Researcher: The target is a BPM/SPOP BACK domain-containing protein from Cricetidae: MADAVLAAADKYGLERLKVMCERALCMDLSVENAAHTLFLADLHSAVQLKTQAMDFITARASEVFQTSTWKTVVDSYPHLVNEVCVSLASAQCPFLEPPLKRLKRS

The starting nanobody, numbered sequentially, is: QVQLVESGGGLVQPGGSLRLSCAASGIDFSESAVGWYRQAPGKQRELVARSTSSGSTVYADSVKGRFTISRDNDKSTVYLQMNSLKPEDTAVYYCNILYIDYDEDSLEGSWGQGTQVTVSS

Predicted complex (target, then binder):
Amino acid sequence: MADAVLAAADKYGLERLKVMCERALCMDLSVENAAHTLFLADLHSAVQLKTQAMDFITARASEVFQTSTWKTVVDSYPHLVNEVCVSLASAQCPFLEPPLKRLKRS
Amino acid sequence: QVQLVESGGGLVQPGGSLRLSCAASGIDFSESAVGWYRQAPGKQRELVARSTSSGSTVYADSVKGRFTISRDNDKSTVYLQMNSLKPEDTAVYYCNILYIDYDEDSLEGSWGQGTQVTVSS
């Protein structure tokens, strides 16, 4: 339900509701929903949610990559696959910066 | 303003244990998601463990069964119990807290300064 509410809040400019949904989706991250959550965060420009989903996927990649939702991302959203690959490579490479912003500028 | 102070790091032999603490101030800790990340030399910061206000916990594959995250909302403190430590666990450990900034209607993350954990003979 939070994913449907996120989409509606984004569409109608309901910023407080959008951020509450973003937090709820962060709280609910799991192996089974991480790829779908990454997609939702990208679609709705939920920057912190996207960062959290990327961190989760990186931490649990072997399991997430086996899910049907990840296979959907691979088939339909190759730019997100590229972002995940860069994030994984950055974990292995000392001079690369993460592709996603992690903190809001004041 | 949000402040996070980590403590409890140190030098320990392989197989040993450490307990990290992170004390938070300046926010409503009970509504926040809290977690531990680590950064080894030359690597990116990676998620180690996360605890939500609903009691859900998540662990990175590399630490499952060895590390336990817990929180004490009354003390605004999150803990990481690290058992069966390995040289691969050597890193600076950071706590992270996610909270809503209601003035800005934004989901914000805040970080502590880090505490060094070194696992070596």
């Amino acid at each position: 339900m939070a994913d449907a509410v996120l989409a509606a809040a984004d569409k109608y400019g309901l910023e407080r509701l959008k951020v509450m949904c973003e937090r709820a989706l962060c709280m609910d991250l799991s192996v089974e929903n991480a790829a779908h959550t990454l997609f939702l965060a990208d679609l709705h420009s939920a920057v912190q949610l996207k960062t959290q989903a990327m961190d989760f996927i990186t931490a649990r990649a072997s399991e997430v990559f086996q899910t049907s939702t990840w296979k959907t991302v691979v088939d339909s959203y190759p730019h997100l696959v590229n972002e995940v690959c860069v994030s994984l490579a950055s974990a292995q490479c000392p001079f690369l910066e993460p592709p996603l912003k992690r903190l809001k500028r004041s | 303003q949000v402040q996070l102070v980590e403590s409890g790091g140190g030098l320990v032999q392989p197989g040993g244990s450490l307990r990290l603490s992170c004390a938070a101030s300046g926010i409503d800790f009970s509504e926040s998601a809290v977690g531990w990340y680590r950064q080894a030399p030359g690597k990116q910061r990676e998620l180690v463990a996360r605890s939500t206000s609903s009691g859900s916990t998540v662990y990175a594959d590399s630490v499952k069964g060895r590390f336990t995250i817990s929180r004490d909302n009354d003390k605004s403190t999150v803990y990481l119990q690290m058992n069966s430590l390995k040289p691969e666990d050597t890193a600076v450990y950071y706590c992270n807290i996610l909270y809503i900034d209601y003035d800005e209607d934004s989901l914000e993350g805040s970080w502590g300064q880090g505490t060094q954990v070194t696992v070596s003979s």

Modeller: Every structure and binding verdict here comes from computation, not experiment.

Researcher: What does R to L at position 50 in CDR2 do, together with I to V at position 100 in CDR3?

Modeller: Predicted binding is greatly reduced. Originally, R50 hydrogen-bonds to target Q52, which leucine's side chain cannot do, and I100 rests against target V19, M20 and R23. The mutant cannot be placed reliably, and neither substitution can be singled out.

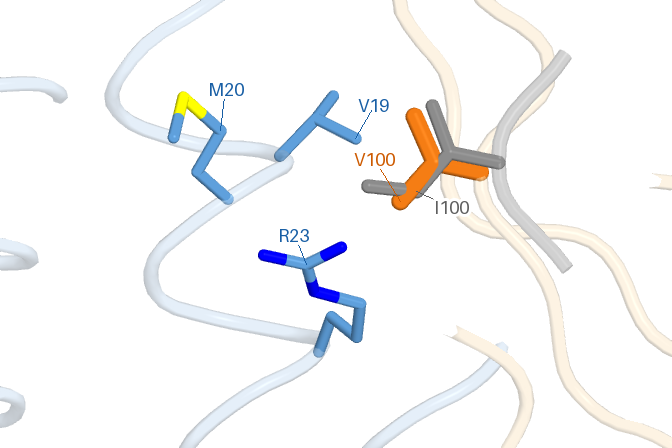
I to V at position 100, with the old side chain gray, the new orange, and target V19, M20 and R23 blue. In every panel, a dashed line is a polar contact in that particular model; the discussion ignores those that don't recur across predictions.

Researcher: And N to Y at position 96 with E to V at position 104, both in CDR3?

Modeller: Predicted binding is essentially unchanged. N96 only grazes target Q52, whereas tyrosine lies against it and hydrogen-bonds to it and target Q48, without evident benefit. Position 104 makes no lasting contact either way.

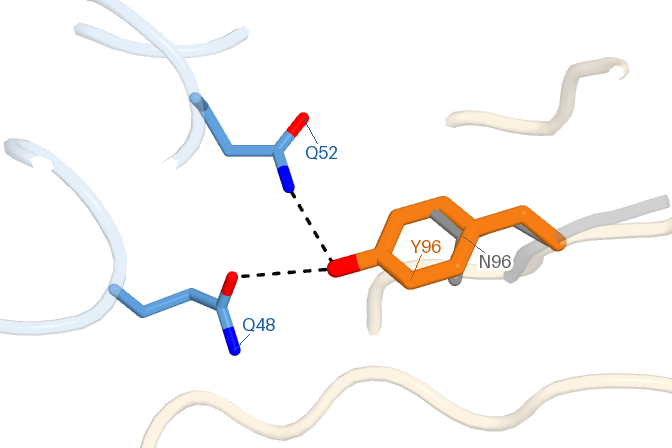
N to Y at position 96, beside target Q48 and Q52.

Researcher: What about V to N at position 58 in CDR2, plus D to G at position 105 in CDR3?

Modeller: This is a far poorer predicted binder, with no dependable pose. V58 contacts target F56, while D105 touches target E15 and salt-bridges target R16. Losing either the hydrophobic contact or the charge could matter.

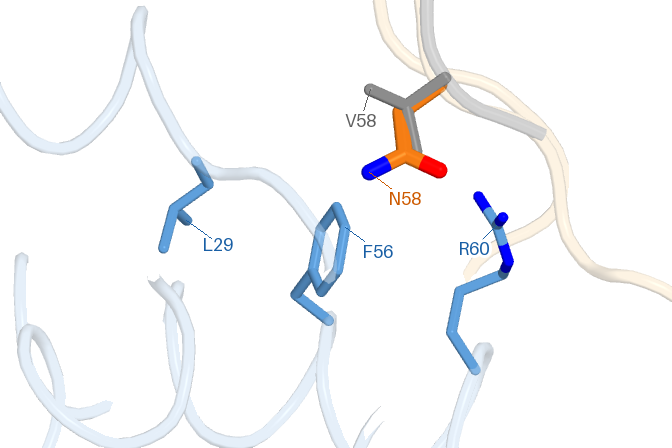
V to N at position 58, overlaid on the earlier pose with target L29, F56 and R60.

Researcher: Suppose E to T at position 31, in CDR1, accompanies I to V at position 100?

Modeller: Predicted binding is sharply reduced, and the placement is uncertain. E31 only brushes target R23 and M27, and valine removes one carbon near target V19 and M20, so the contacts offer little explanation.

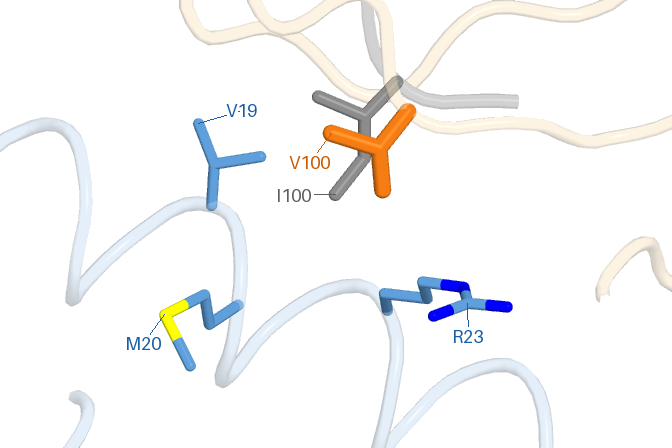
I to V at position 100, near target V19, M20 and R23.

Researcher: How does L to G at position 98, in CDR3, fare?

Modeller: It is predicted to bind much more weakly, with no trustworthy pose. L98 sits against target C26, Q48 and Q52. Glycine removes that side chain and may also loosen the loop.

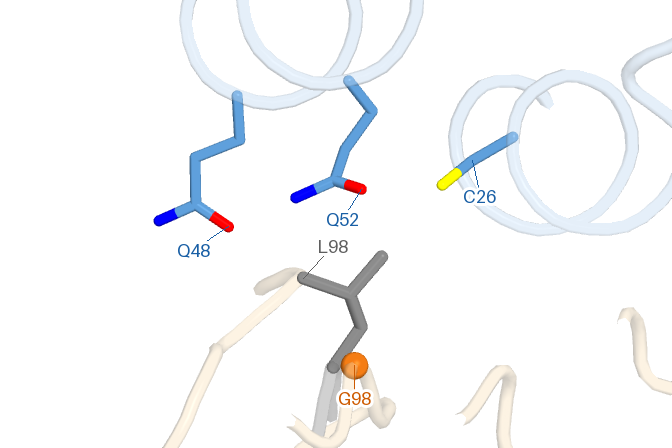
L to G at position 98, with target C26, Q48 and Q52.

Researcher: What about V to L at position 58 with I to V at position 100?

Modeller: Predicted binding is improved, and this becomes the working design. The longer L58 keeps target F56 and reaches target R60, V100 retains isoleucine's partners, and binder S53 gains a hydrogen bond to target R23. Leucine's reach may help, though neither substitution is isolated. Valine at 100 is evidently acceptable in this combination.

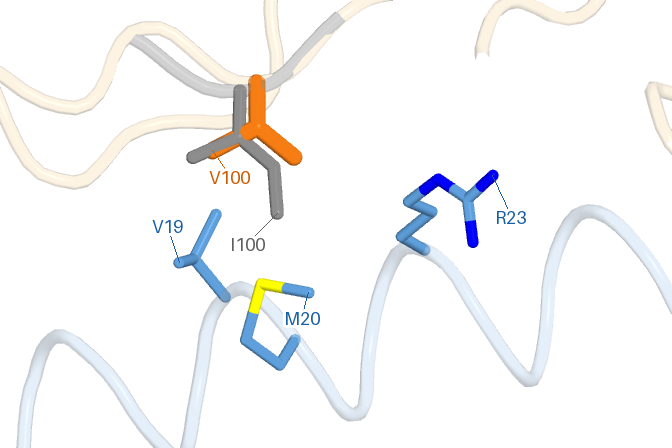
I to V at position 100, facing target V19, M20 and R23.

Researcher: From there, R to K at position 50 and L to A at position 98?

Modeller: Predicted binding is greatly reduced. K50 hydrogen-bonds to target Q52, which R50 only skims in the working design. However, A98 keeps target Q52 while losing C26 and Q48, and binder E31, A33 and S53 shed contacts with target R23 or M27. The new bond apparently cannot compensate.

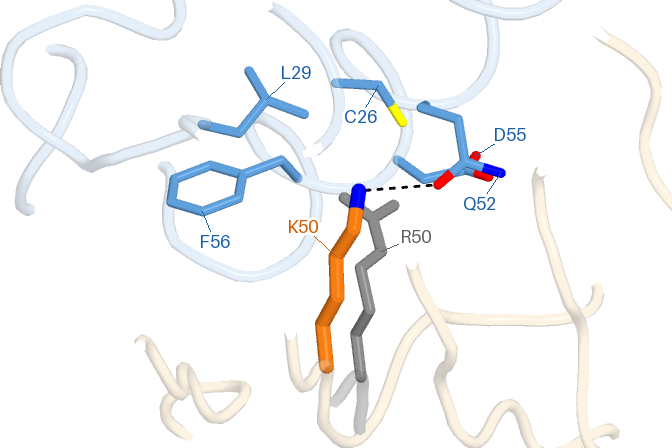
R to K at position 50, among target C26, L29, Q52, D55 and F56.

Researcher: And L to S at position 98 alone?

Modeller: Predicted binding is about the same, so L98 stays. Serine trades leucine's packing for hydrogen bonds to target Q48 and Q52. Binder E31, A33 and S53 again lose contacts, while R50, Y59 and N96 gain some. Polar bonding may therefore stand in for bulk here.

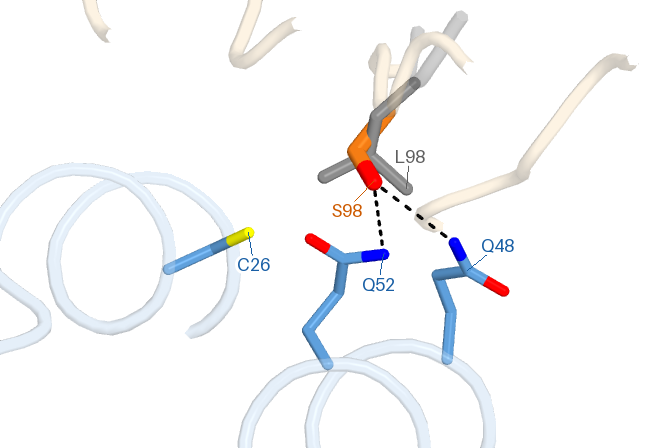
L to S at position 98, beside target C26, Q48 and Q52.

Researcher: What does L to Y at position 58 do?

Modeller: It gives a poorer predicted binder. Tyrosine keeps target F56 but loses leucine's contact with target R60, and binder S53 loses its bond to target R23. The rigid ring may fit less well.

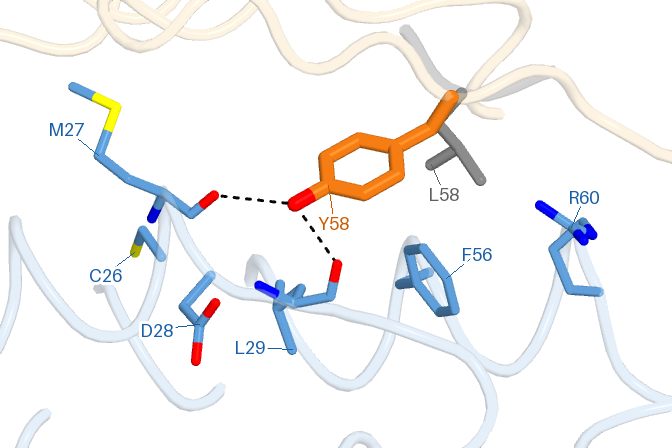
L to Y at position 58, with target residues including L29, F56 and R60.

Researcher: How about L to I at position 107, in CDR3?

Modeller: The mutant is predicted to bind far more weakly and lacks a reliable pose. L107 nestles against target E22, R23 and Q48. Isoleucine is the same size but branches nearer the backbone, which suggests that shape matters.

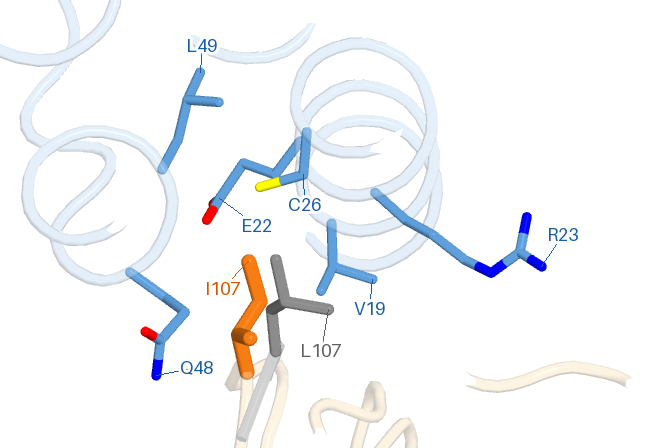
L to I at position 107, overlaid on the earlier pose near target E22, R23 and Q48.

Researcher: And R to P at position 50 with L to R at position 107?

Modeller: Predicted binding is severely reduced, leaving no convincing pose. R50 only skims the target, but proline could distort its strand. Arginine replaces leucine's packing with a positive charge near target R23. Either could be responsible.

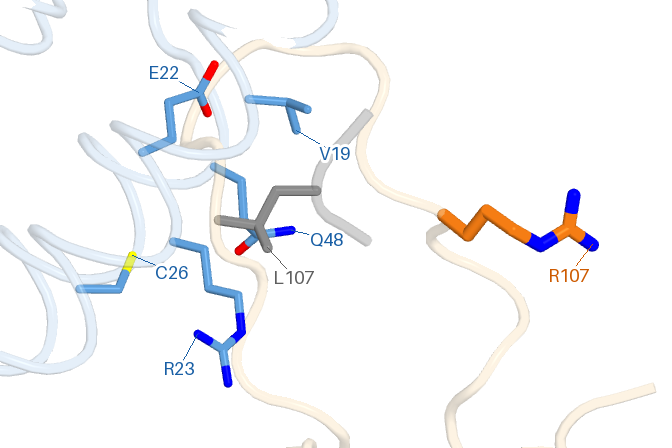
L to R at position 107, overlaid on the earlier pose beside target E22, R23 and Q48.

Researcher: What about V to F at position 100?

Modeller: That is a much poorer predicted binder, with uncertain placement. Valine, like isoleucine, fits against target V19, M20 and R23, where an aromatic ring is probably too bulky.

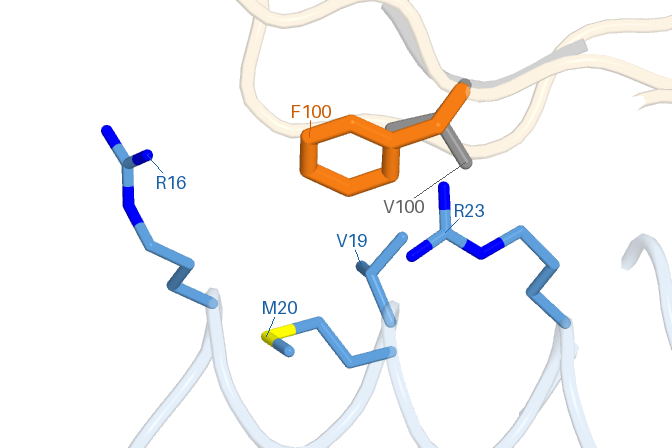
V to F at position 100, with target R16, V19, M20 and R23.

Researcher: And S to D at position 106, in CDR3?

Modeller: Predicted binding is reduced. Both residues hardly reach target V19, so local contacts don't explain it. Elsewhere, binder W111 meets target L103, and binder R45 approaches target R105, a possible repulsion.

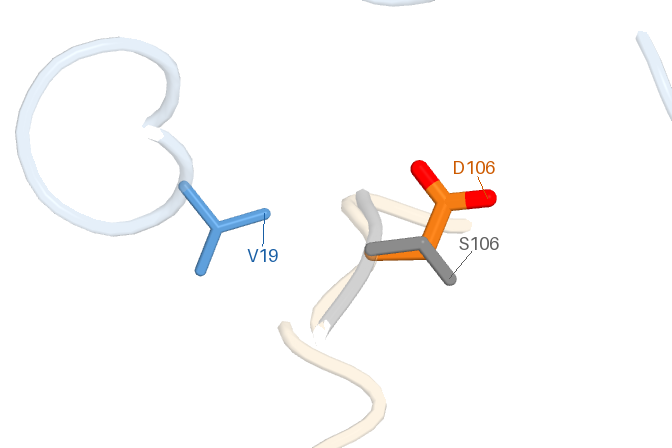
S to D at position 106, near target V19.

Researcher: What follows from E to K at position 31?

Modeller: It is predicted to bind more weakly. In the working design, E31 forms a salt bridge and a backbone hydrogen bond with target R23. Lysine keeps only the backbone bond, and binder S53 also lets go of that arginine. Reversing the charge is the likely cost.

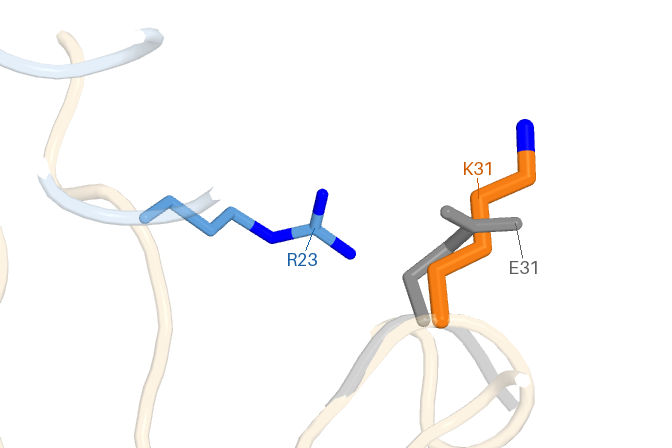
E to K at position 31, beside target R23.

Researcher: How does G to R at position 109, in CDR3, fare?

Modeller: It is predicted to bind more tightly and becomes the working design. Glycine scarcely meets target Q48, whereas arginine lies along it and salt-bridges target D55. Binder K43 also gains contact with target P94. Arginine's length and charge both seem to suit this spot.

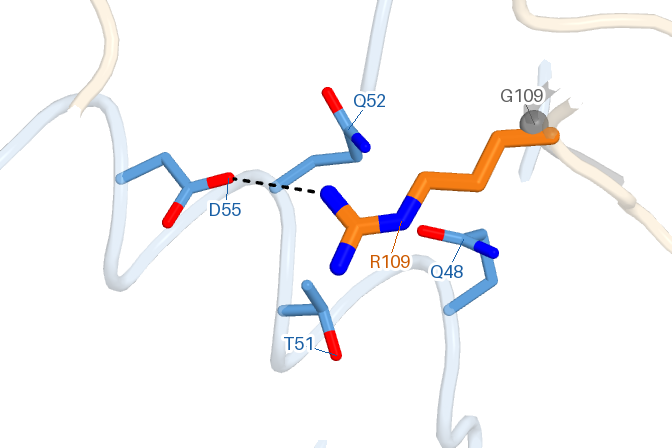
G to R at position 109, with target Q48, T51, Q52 and D55.

Researcher: What about S to I at position 32, in CDR1, with D to A at position 105?

Modeller: Predicted binding is greatly reduced, without a dependable pose. S32 only grazes target M27, while alanine cannot keep D105's salt bridge to target R16. Both mutants lacking D105 fare badly, which hints at its importance, but each carries another substitution.

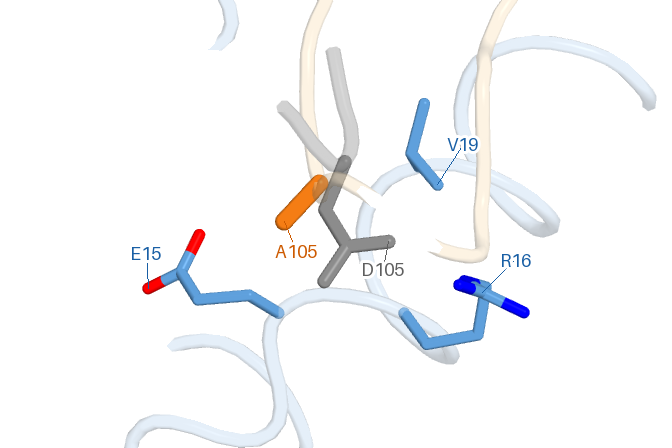
D to A at position 105, overlaid on the earlier pose with target E15, R16 and V19.

Researcher: And R to Y at position 50?

Modeller: This is a poorer predicted binder. In the working design, R50 hydrogen-bonds to target Q52; tyrosine merely leans on it. Binder R109 gains hydrogen bonds to target Q48 and Q52, but binder K43, L98 and D105 lose contacts, and the losses apparently prevail.

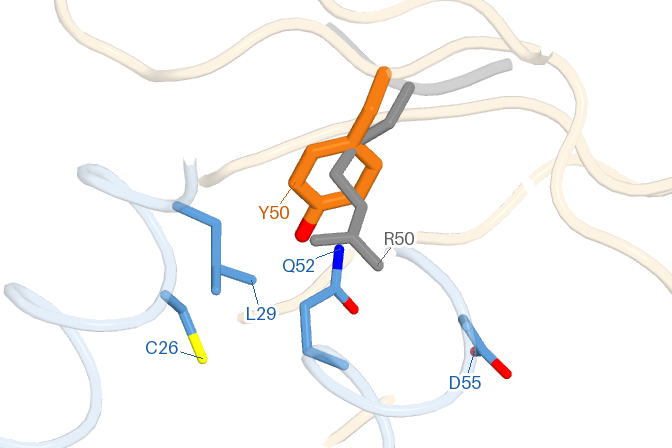
R to Y at position 50, among target C26, L29, Q52 and D55.

Researcher: What does S to N at position 53, in CDR2, do?

Modeller: It leaves predicted binding roughly unchanged, so S53 stays. Asparagine exchanges a hydrogen bond to target R23 for contact with target M27, while binder K43 loses target P94, seemingly an even trade.

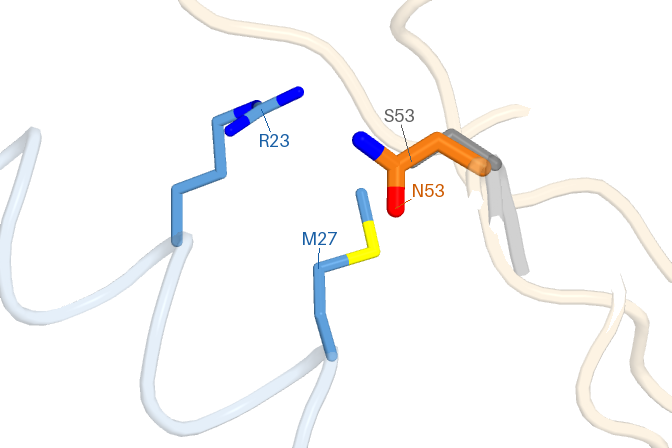
S to N at position 53, beside target R23 and M27.

Researcher: Which design is best overall?

Modeller: The one with V to L at position 58, I to V at position 100 and G to R at position 109. It is predicted to bind far more tightly than the start, through a confidently modelled interface: QVQLVESGGGLVQPGGSLRLSCAASGIDFSESAVGWYRQAPGKQRELVARSTSSGSTLYADSVKGRFTISRDNDKSTVYLQMNSLKPEDTAVYYCNILYVDYDEDSLERSWGQGTQVTVSS

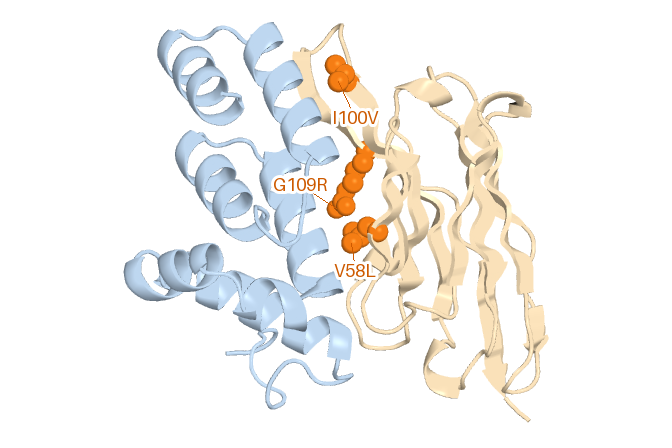
The final complex, with the target pale blue, the binder pale orange and the substituted side chains as orange spheres.

Researcher: So what does this target want from a binder?

Modeller: The predictions favor well-fitted aliphatic side chains: leucine at 58 against target F56 and R60, valine or isoleucine at 100 against target V19 and R23, and leucine at 107 against target E22, R23 and Q48. Position 98 accepts leucine's packing or serine's hydrogen bonds.

Around these, they favor complementary polar groups: binder E31 with target R23, binder R109 with target D55, binder R50 with target Q52, and probably binder D105 with target R16. Binder Y37, L47, D61 and Y102 also line the interface, but remain untested.

They disfavor aromatics at binder positions 50, 58 and 100, glycine at 98, lysine at 31, aspartate at 106, and even isoleucine at 107.